# Fitting a helical minibinder to a bacterial translation protein

The starting design is an 82-residue minibinder that lays its second and third helices against the target, a translational machinery protein from Betaproteobacteria (possibly a single domain of it).

Target sequence: MSLNHAVIWIDHKEAHVIFLSADASEAEIIGSKSTHSHLHHKAGEVGSGRLALDSKYLHSVIQAVNESKEILVLGPGSAKLELIKHAHHHDSKVAANIVGVETIDHPTDKEILAYARKFFYKVDQML

Starting binder: MSIRARIERQERRIERAARGPTTEEALDEIAAALFSIMDDHQEKVVEVGVPDNLPPGLQELLDRLFGAYIALVRLRRRLAAQ

Predicted starting complex, target first:
């Protein structure tokens, strides 16, 4: 029986999802489609100008790992928090498999993979 | 310590154990606190194109709450595996 481990590094723009097995890995990048949307609100009205994360983006990331048994979530800022919040509210099965969350600033995919392999080795030894 | 004092202390322990949170209740309580903090500081938590925009004190609090949330997820998984 193979164990499916996944690590997600996520920011507001894109998510790097890496699936791990004992001696192999596969990577997927999921982009946010909302980062280039046109703002049609007229410039004369000052509204709250904050940009919320697209729920379709968060959903796509959650669906990518919906068969993973152990999930590590990484990221530099608030996007990882929004992902965990989304999973907690909308996909409790995935949320139950998130076994780690850490702040890491813009690693390469190789750095993500190396970190994840160390993390999952340690978690798998725990009773 | 008097007999009555010992009995009252044991009654408190029993009541707390009987009314203590299950792992699921603790997880929901920590999640509610975490998400409430996120909602209260929405402009500081939900970044507008700028990573690492959280104040150090808020980020530290969120890190602690996420740590507790994850610890409870891990505990629930271990209990389910038994």
């Amino acid at each position: 029986m193979s164990l499916n481990h996944a690590v997600i590094w996520i920011d507001h723009k894109e998510a790097h999802v890496i699936f791990l097995s004992a001696d192999a890995s596969e990577a997927e990048i999921i982009g946010s489609k909302s980062t280039h949307s046109h703002l049609h609100h007229k410039a004369g009205e000052v509204g709250s100008g904050r940009l919320a994360l697209d729920s379709k983006y968060l959903h796509s990331v959650i669906q990518a790992v919906n068969e993973s048994k152990e999930i590590l979530v990484l990221g530099p800022g608030s996007a990882k928090l929004e992902l965990i919040k989304h999973a907690h509210h909308h996909d409790s099965k995935v949320a139950a498999n998130i076994v780690g969350v850490e702040t890491i600033d813009h690693p390469t995919d190789k750095e993500i993979l190396a970190y994840a392999r160390k993390f999952f080795y340690k978690v798998d030894q725990m009773l | 310590m008097s007999i009555r004092a010992r009995i009252e202390r044991q009654e408190r322990r029993i009541e707390r154990a009987a009314r203590g949170p299950t792992t699921e209740e603790a997880l929901d309580e920590i999640a509610a606190a975490l998400f409430s903090i996120m909602d209260d500081h929405q402009e500081k938590v939900v970044e507008v194109g700028v990573p690492d925009n959280l104040p150090p004190g808020l980020q530290e609090l969120l890190d602690r709450l996420f740590g507790a949330y994850i610890a409870l997820v891990r505990l629930r998984r271990r209990l389910a595996a038994q």

On binder helix 2, A31, F35 and M38 rest along the target helix running through L81, K85 and H88, and D39 forms a salt bridge with that K85. On helix 3, F66 and Y69 meet the same target helix, I70 lies across target I98 to V101, and V73 touches target A96. Farther along, binder R74 and R77 hydrogen bond to the target's backbone.

All structures here are models, and every effect on binding is predicted from them rather than measured. Each variant is built on and compared with the template, the best design up to that point.

## Helix 2 and the loop that follows

What do F35Y and V46M do to complex formation? They are predicted to disfavour it. Binder F35 sits against target K85, H88 and H89, while V46 has no steady partner. A tyrosine hydroxyl might be hard to accommodate there, but the variant cannot be placed reliably on the target, so neither edit can be singled out.

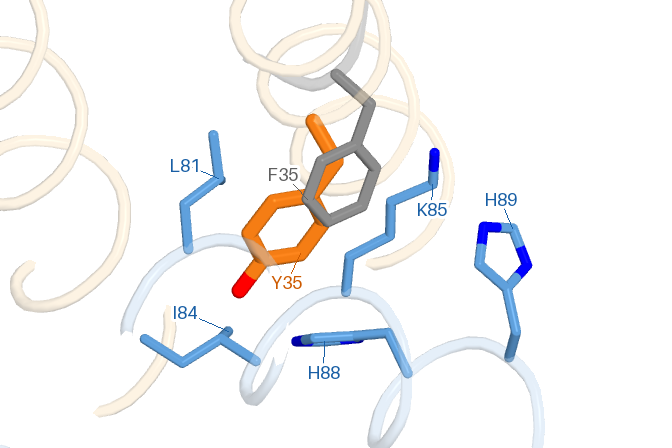
F35Y beside target K85, H88 and H89, with the old side chain in gray, the new in orange and target residues in blue. Only one of the repeated predictions is pictured each time, with dashes for its possible hydrogen bonds; the text counts only contacts that most of the models share.

How does E47R fare against the template? About equally, by prediction, so it is not kept. The helix 2 glutamate only grazes target L51, and the arginine finds no lasting contact, though binder V46 now meets target R50. Charge seems to matter little at this peripheral spot.

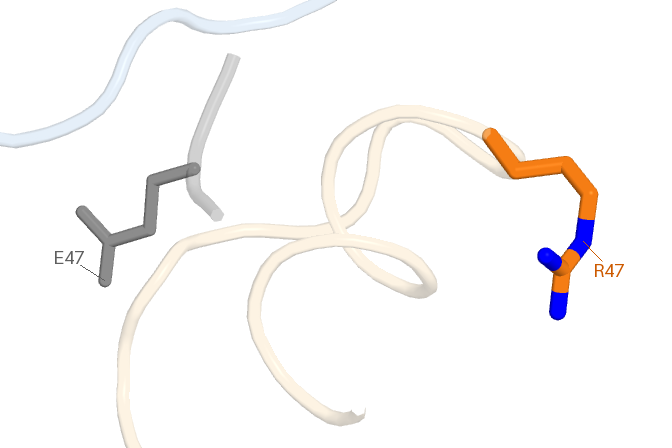
E47R, with the old binder laid onto the new pose and no target residue close enough to draw.

Is D28S with G49H an improvement? No, it is a predicted step backward. Binder D28 on helix 2 just brushes target H88, and G49 in the loop has no steady contact. Losing a flexible glycine could strain the loop, but the variant's placement is too uncertain for contacts to explain the result.

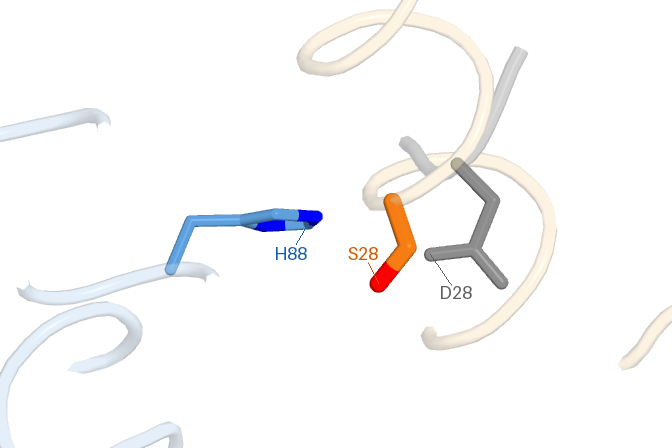
D28S near target H88.

How do Q42Y and F66L affect complex formation? They are predicted to favour it, and this variant becomes the template. On helix 2, Q42 hardly reaches target R50, whereas Y42 lies against target S78, L81 and E82 and hydrogen bonds to E82. On helix 3, L66 keeps the phenylalanine's contacts with target L81 and V101 and adds K80 and I84.

Binder D63 also gains a salt bridge with target K80, and Y69 settles against target H88. Both binder helices appear to fit the target helix more closely, though the credit cannot be divided between the edits.

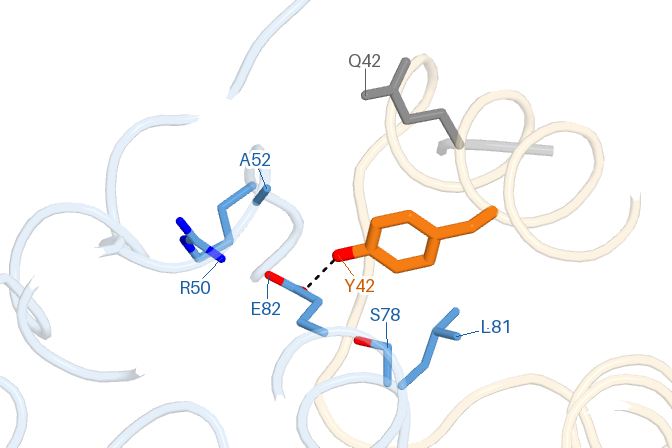
Q42Y among target R50, A52, S78, L81 and E82.

How does a variant with V48H and Q59T fare? Worse, in the prediction. Binder position 48 on helix 2 stays out of steady contact either way. On helix 3, Q59 touches and hydrogen bonds to target T103, while the shorter threonine touches it without bonding. Lost reach is a plausible cause, although V48H may contribute.

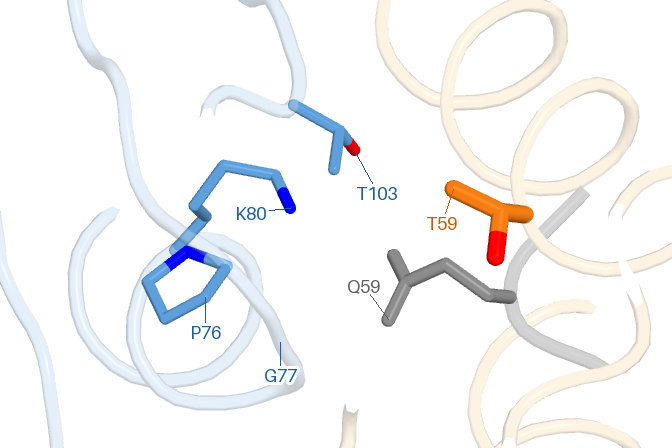
Q59T with target P76, G77, K80 and T103.

Does P51Y improve on the template? No, it is predicted to be a large step backward. The binder's loop proline has no steady target contact in this template, and the tyrosine variant finds no convincing docked position. Contacts do not explain the loss, but the loop may have trouble housing a bulky ring.

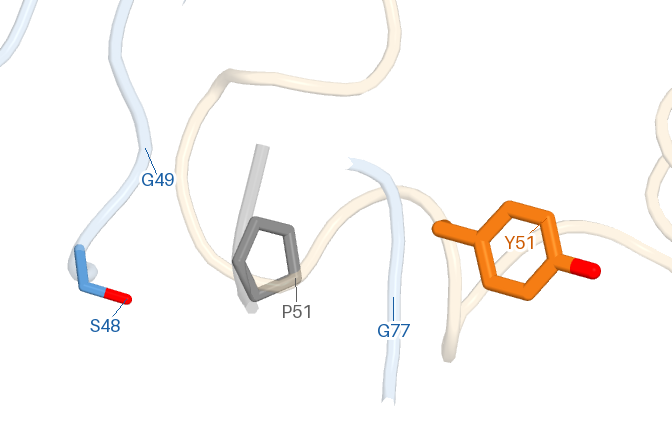
P51Y near target S48, G49 and G77, with the variant laid onto the earlier design's pose.

## Around the target helix that carries H88

What is the effect of F35L and Y69F on complex formation? It is predicted to be disfavoured. Binder F35 spans target I84, K85 and H88, but leucine reaches only K85. Binder F69 still rests on I84 and H88, yet lacks the hydroxyl that bonded to H88.

The pose shifts, and hydrogen bonds are lost from binder D52 to target H12, and from R74 and R77 to the backbone of target V99 and K69. Either edit could be loosening the wider fit.

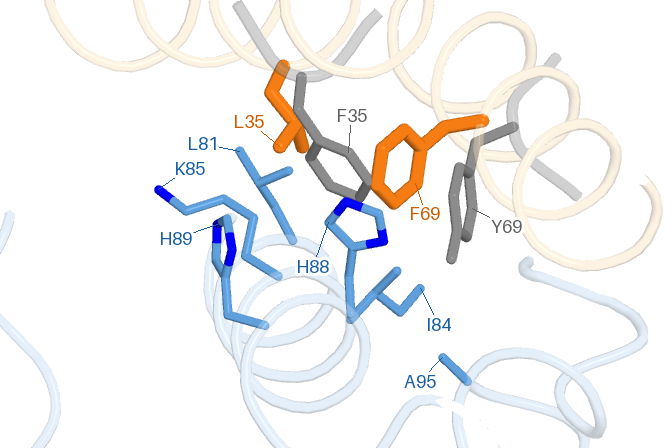
F35L and Y69F around target I84, K85, H88 and H89.

How does the binder fare with F35M and R74V? It is predicted to fare better, and both edits pass into the template. M35 covers the same target I84, K85 and H88 as the phenylalanine. On helix 3, V74 trades the arginine's hydrogen bond to the backbone of target V99 for packing against that residue, and binder I70 gains contact with target I84. Flexible, unbranched methionine may follow this surface better than a ring or a leucine, but its effect is not isolated.

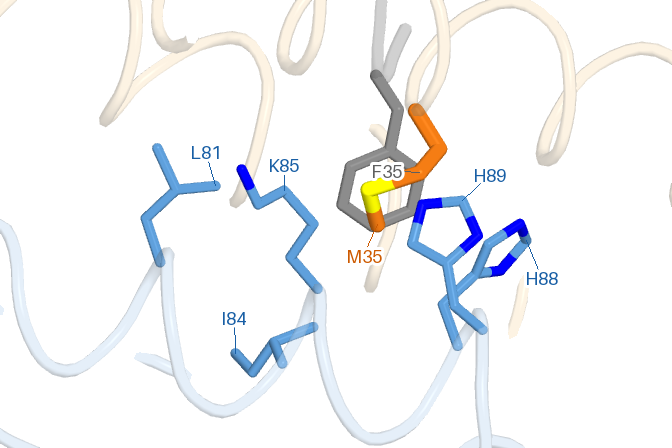
F35M with target L81, I84, K85, H88 and H89.

Is A26E an improvement? Yes, a large predicted one, and it joins the template. Neither alanine nor glutamate at this helix 2 position makes steady contact with the target, but the pose shifts. Binder M35 gains target H89, M38 gains target K85, and Y42 hydrogen bonds to the backbone of target A52 while letting go of S78 and L81. The benefit seems indirect, perhaps through how helix 2 sits, and the contacts do not reveal why glutamate causes it.

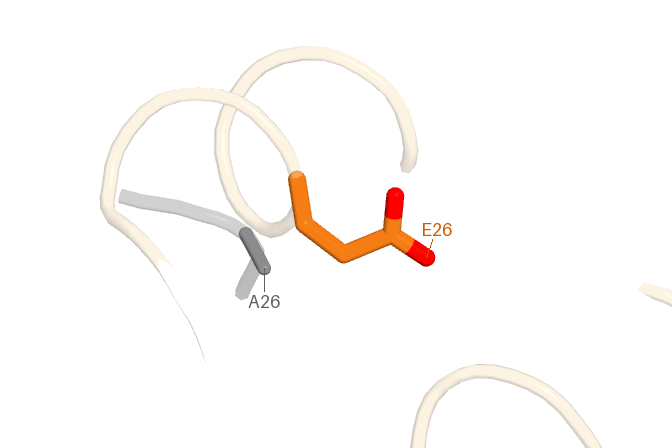
A26E, with no target residue near enough to be drawn.

What do Q59D and Y69Q do to complex formation? They are predicted to disfavour it strongly. Binder D59 loses the hydrogen bond to target T103. Q69 merely skims target I84 and H88, where tyrosine packed on both and bonded to H88.

Binder Y42 picks up target K85 but loses its bond to A52, and the binder loop loses bonds to the backbone of target S78 and H12. Both edits remove direct contacts, so both may share the cost.

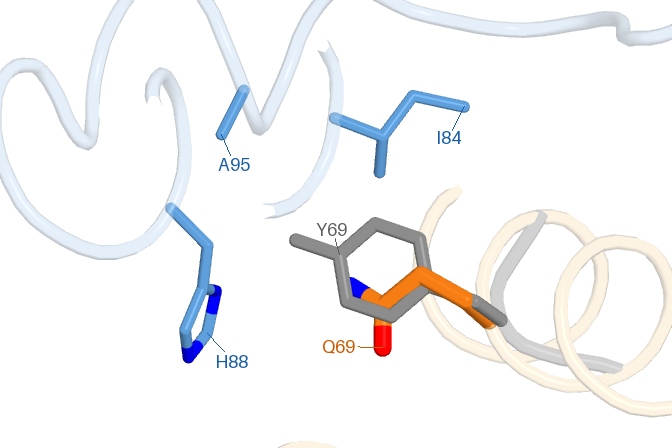
Y69Q beside target I84, H88 and A95.

## The binder loop and the edges of the interface

How does P51Q fare? It is predicted to do about equally, and the template keeps proline. Binder P51 now touches target H12 and L51, and its backbone bonds to that of target S78. Glutamine retains the backbone bond and H12 packing and adds a hydrogen bond to H12. Meanwhile binder D52 loses its bonds to H12, and V45 leaves S78. The trade looks even, suggesting that a slender side chain fits here more easily than tyrosine.

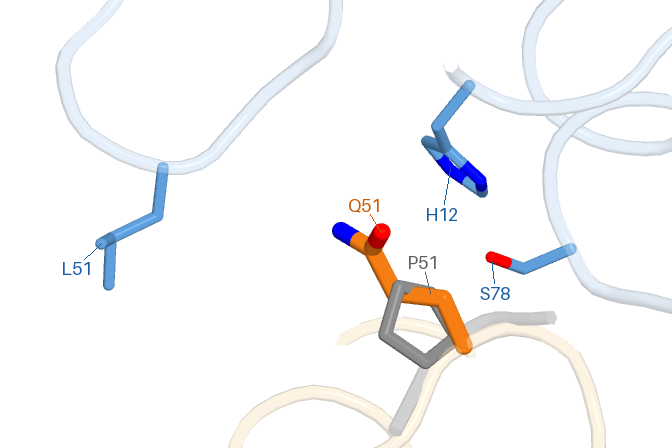
P51Q with target H12, L51 and S78.

Is V74A a step up? No, it is predicted to be on par, and valine stays. In this template binder V74 only brushes target V99, and alanine loses even that. Packing from this position appears to contribute little.

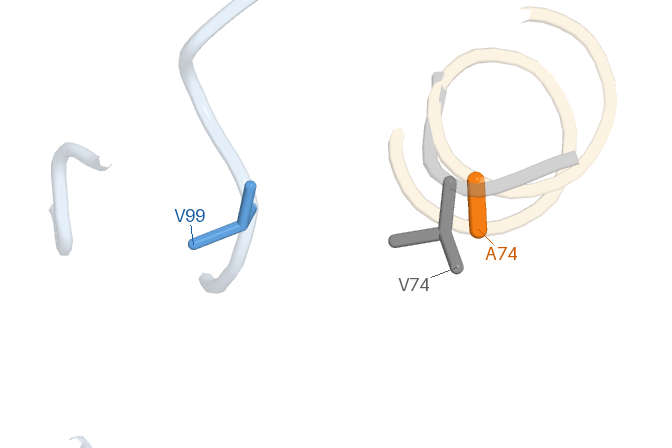
V74A next to target V99.

How do D52F and L62K affect complex formation? The prediction is that they strongly disfavour it. Binder D52 nestles against target D11, H12 and P76 and hydrogen bonds to H12, despite the like charge on D11. Phenylalanine holds none of these contacts. On helix 3, L62 covers target G77 and L81, whereas lysine scarcely reaches S78.

The pose shifts, taking binder M35 off target H89 and Y42 off target A52 and E82. Removing a polar anchor and charging a nonpolar contact could each be responsible.

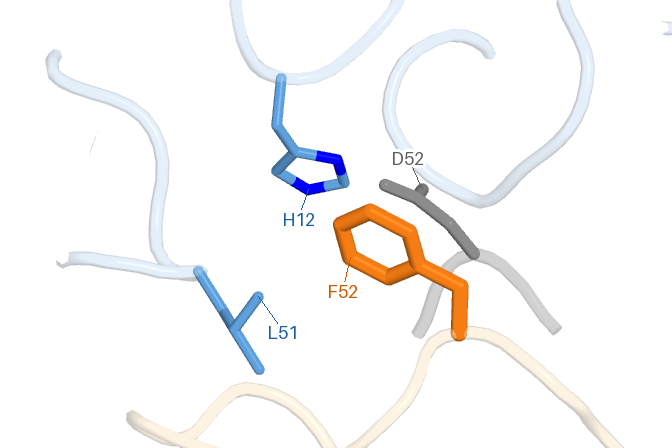
D52F near target H12 and L51, with the old binder laid onto the new pose.

How does the pair M1E and E15R fare? About equally in the model, leaving the template unchanged. These positions, at the binder's N-terminus and on helix 1, have no steady target contact before or after, which fits the neutral result.

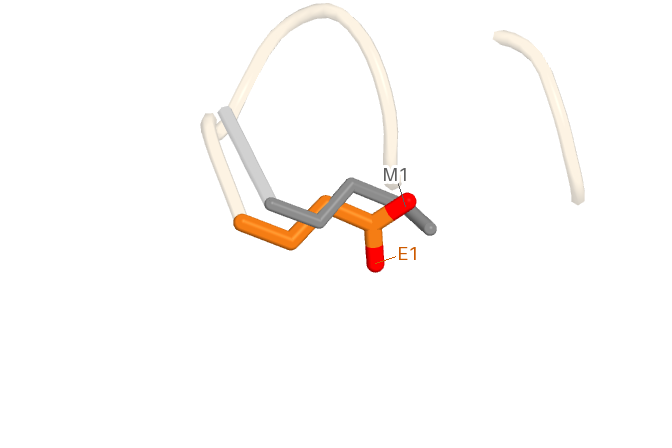
M1E, with no target residue within drawing range.

## Helices 2 and 3 across the target's strand and helix

Does I70D improve the binder? No, it is a large predicted step backward. Binder I70 spreads over target I98, V99, G100 and V101. Aspartate packs only against G100, and although it bonds to the V101 backbone, it brings negative charge close to target E102.

Binder Y42, L62 and Y69 gain contacts, but M35 loses target H89, Q59 its bond to T103, and L66 its contact with I84. Lost hydrophobic packing and charge repulsion probably outweigh the gains.

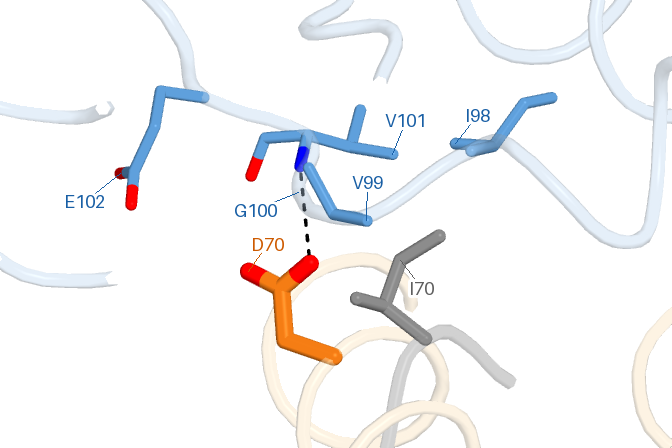
I70D against target I98, V99, G100, V101 and E102.

What happens to complex formation with P51L and Y69L? It is predicted to be strongly disfavoured. The binder's new loop leucine still touches target H12 and bonds through its backbone to S78, but leaves target L51. Binder L69 rests on target H88 without a hydrogen bond and loses I84.

On helix 2, M35 leaves target K85, V45 leaves S78, and Y42 swaps its A52 bond for contact with K85. The other variants at position 69 cast suspicion on losing tyrosine, though position 51 can be sensitive too.

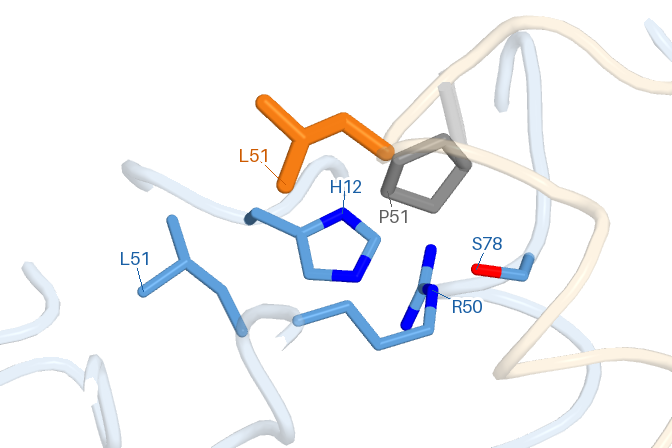
P51L among target H12, R50, L51 and S78.

How does a variant with D39L and R77K fare? Far worse, by prediction. Binder L39 gives up the salt bridge to target K85 and finds no replacement. Binder K77 keeps hydrogen bonds to target N97 and the K69 backbone and touches V99 and L127, but loses arginine's salt bridge to target E70 and its bond to the A96 backbone.

Binder Y42, V46 and R78 gain packing, while M35 and M38 lose some. The missing salt bridges are a likely cause, with neither tested alone.

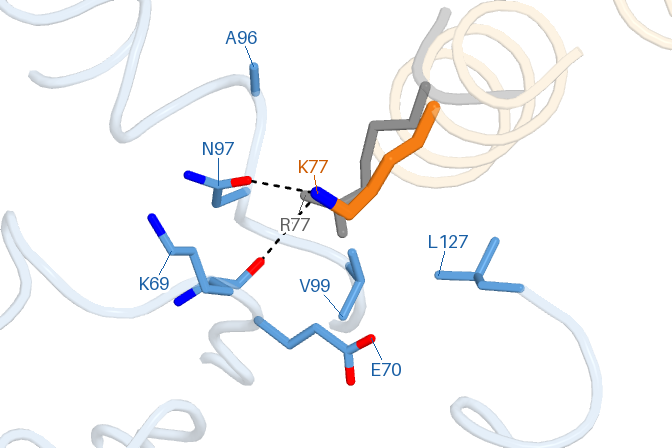
R77K with target K69, E70, A96, N97, V99 and L127.

Is M35H with L66Y an improvement? No, it is predicted to be a major step backward. Binder M35 lies along target K85, H88 and H89, and L66 fits among target K80, L81, I84 and V101. Rigid rings with polar groups may suit these sites poorly, but the variant has no trustworthy pose to show what happens.

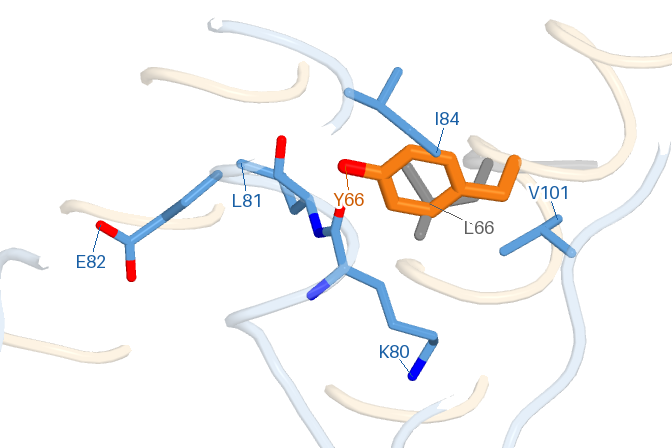
L66Y near target K80, L81, I84 and V101, with the variant laid onto the earlier design's pose.

## The interface as a whole

The best design of the series carries A26E, F35M, Q42Y, F66L and R74V, and is predicted to bind far better than the start, with a confidently modelled interface.

Final binder: MSIRARIERQERRIERAARGPTTEEELDEIAAALMSIMDDHYEKVVEVGVPDNLPPGLQELLDRLLGAYIALVVLRRRLAAQ

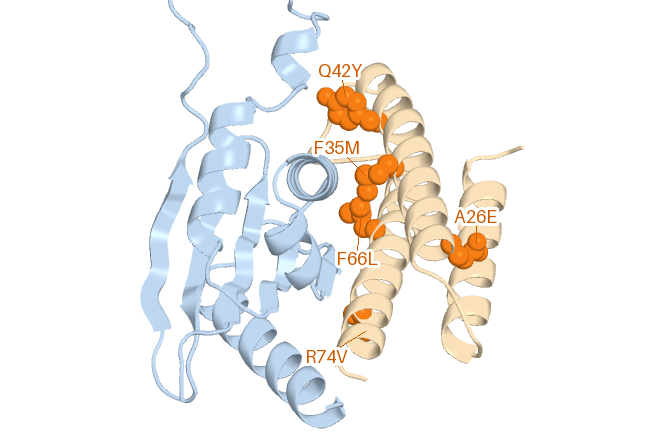
The final complex, with the target in pale blue, the binder in pale orange and side chains that differ from the start as orange spheres.

The predictions favour a nonpolar centre, with binder M35, M38, L62 and L66 along the target helix and I70 over target I98 to V101. They also favour tyrosines at binder positions 42 and 69, which can both pack and hydrogen bond. Of these preferences, only that for I70 was tested by a single edit, and M38 was never varied.

Around that centre, the favoured designs keep matched polar partners: binder D39 with target K85, D52 with target H12, Q59 with target T103, and R77 with target E70 and nearby backbone. Glutamate is favoured at binder position 26 despite making no steady contact, and proline or glutamine serves at 51. Binder positions 1, 15 and 47 tolerate the edits tried, as does trimming V74.

The predictions argue most directly against aspartate at binder position 70 and tyrosine at 51. Paired edits also suggest avoiding polar rings at 35 and 66, a charge at 62, and any replacement that gives up the contacts of Y69 or those polar partners.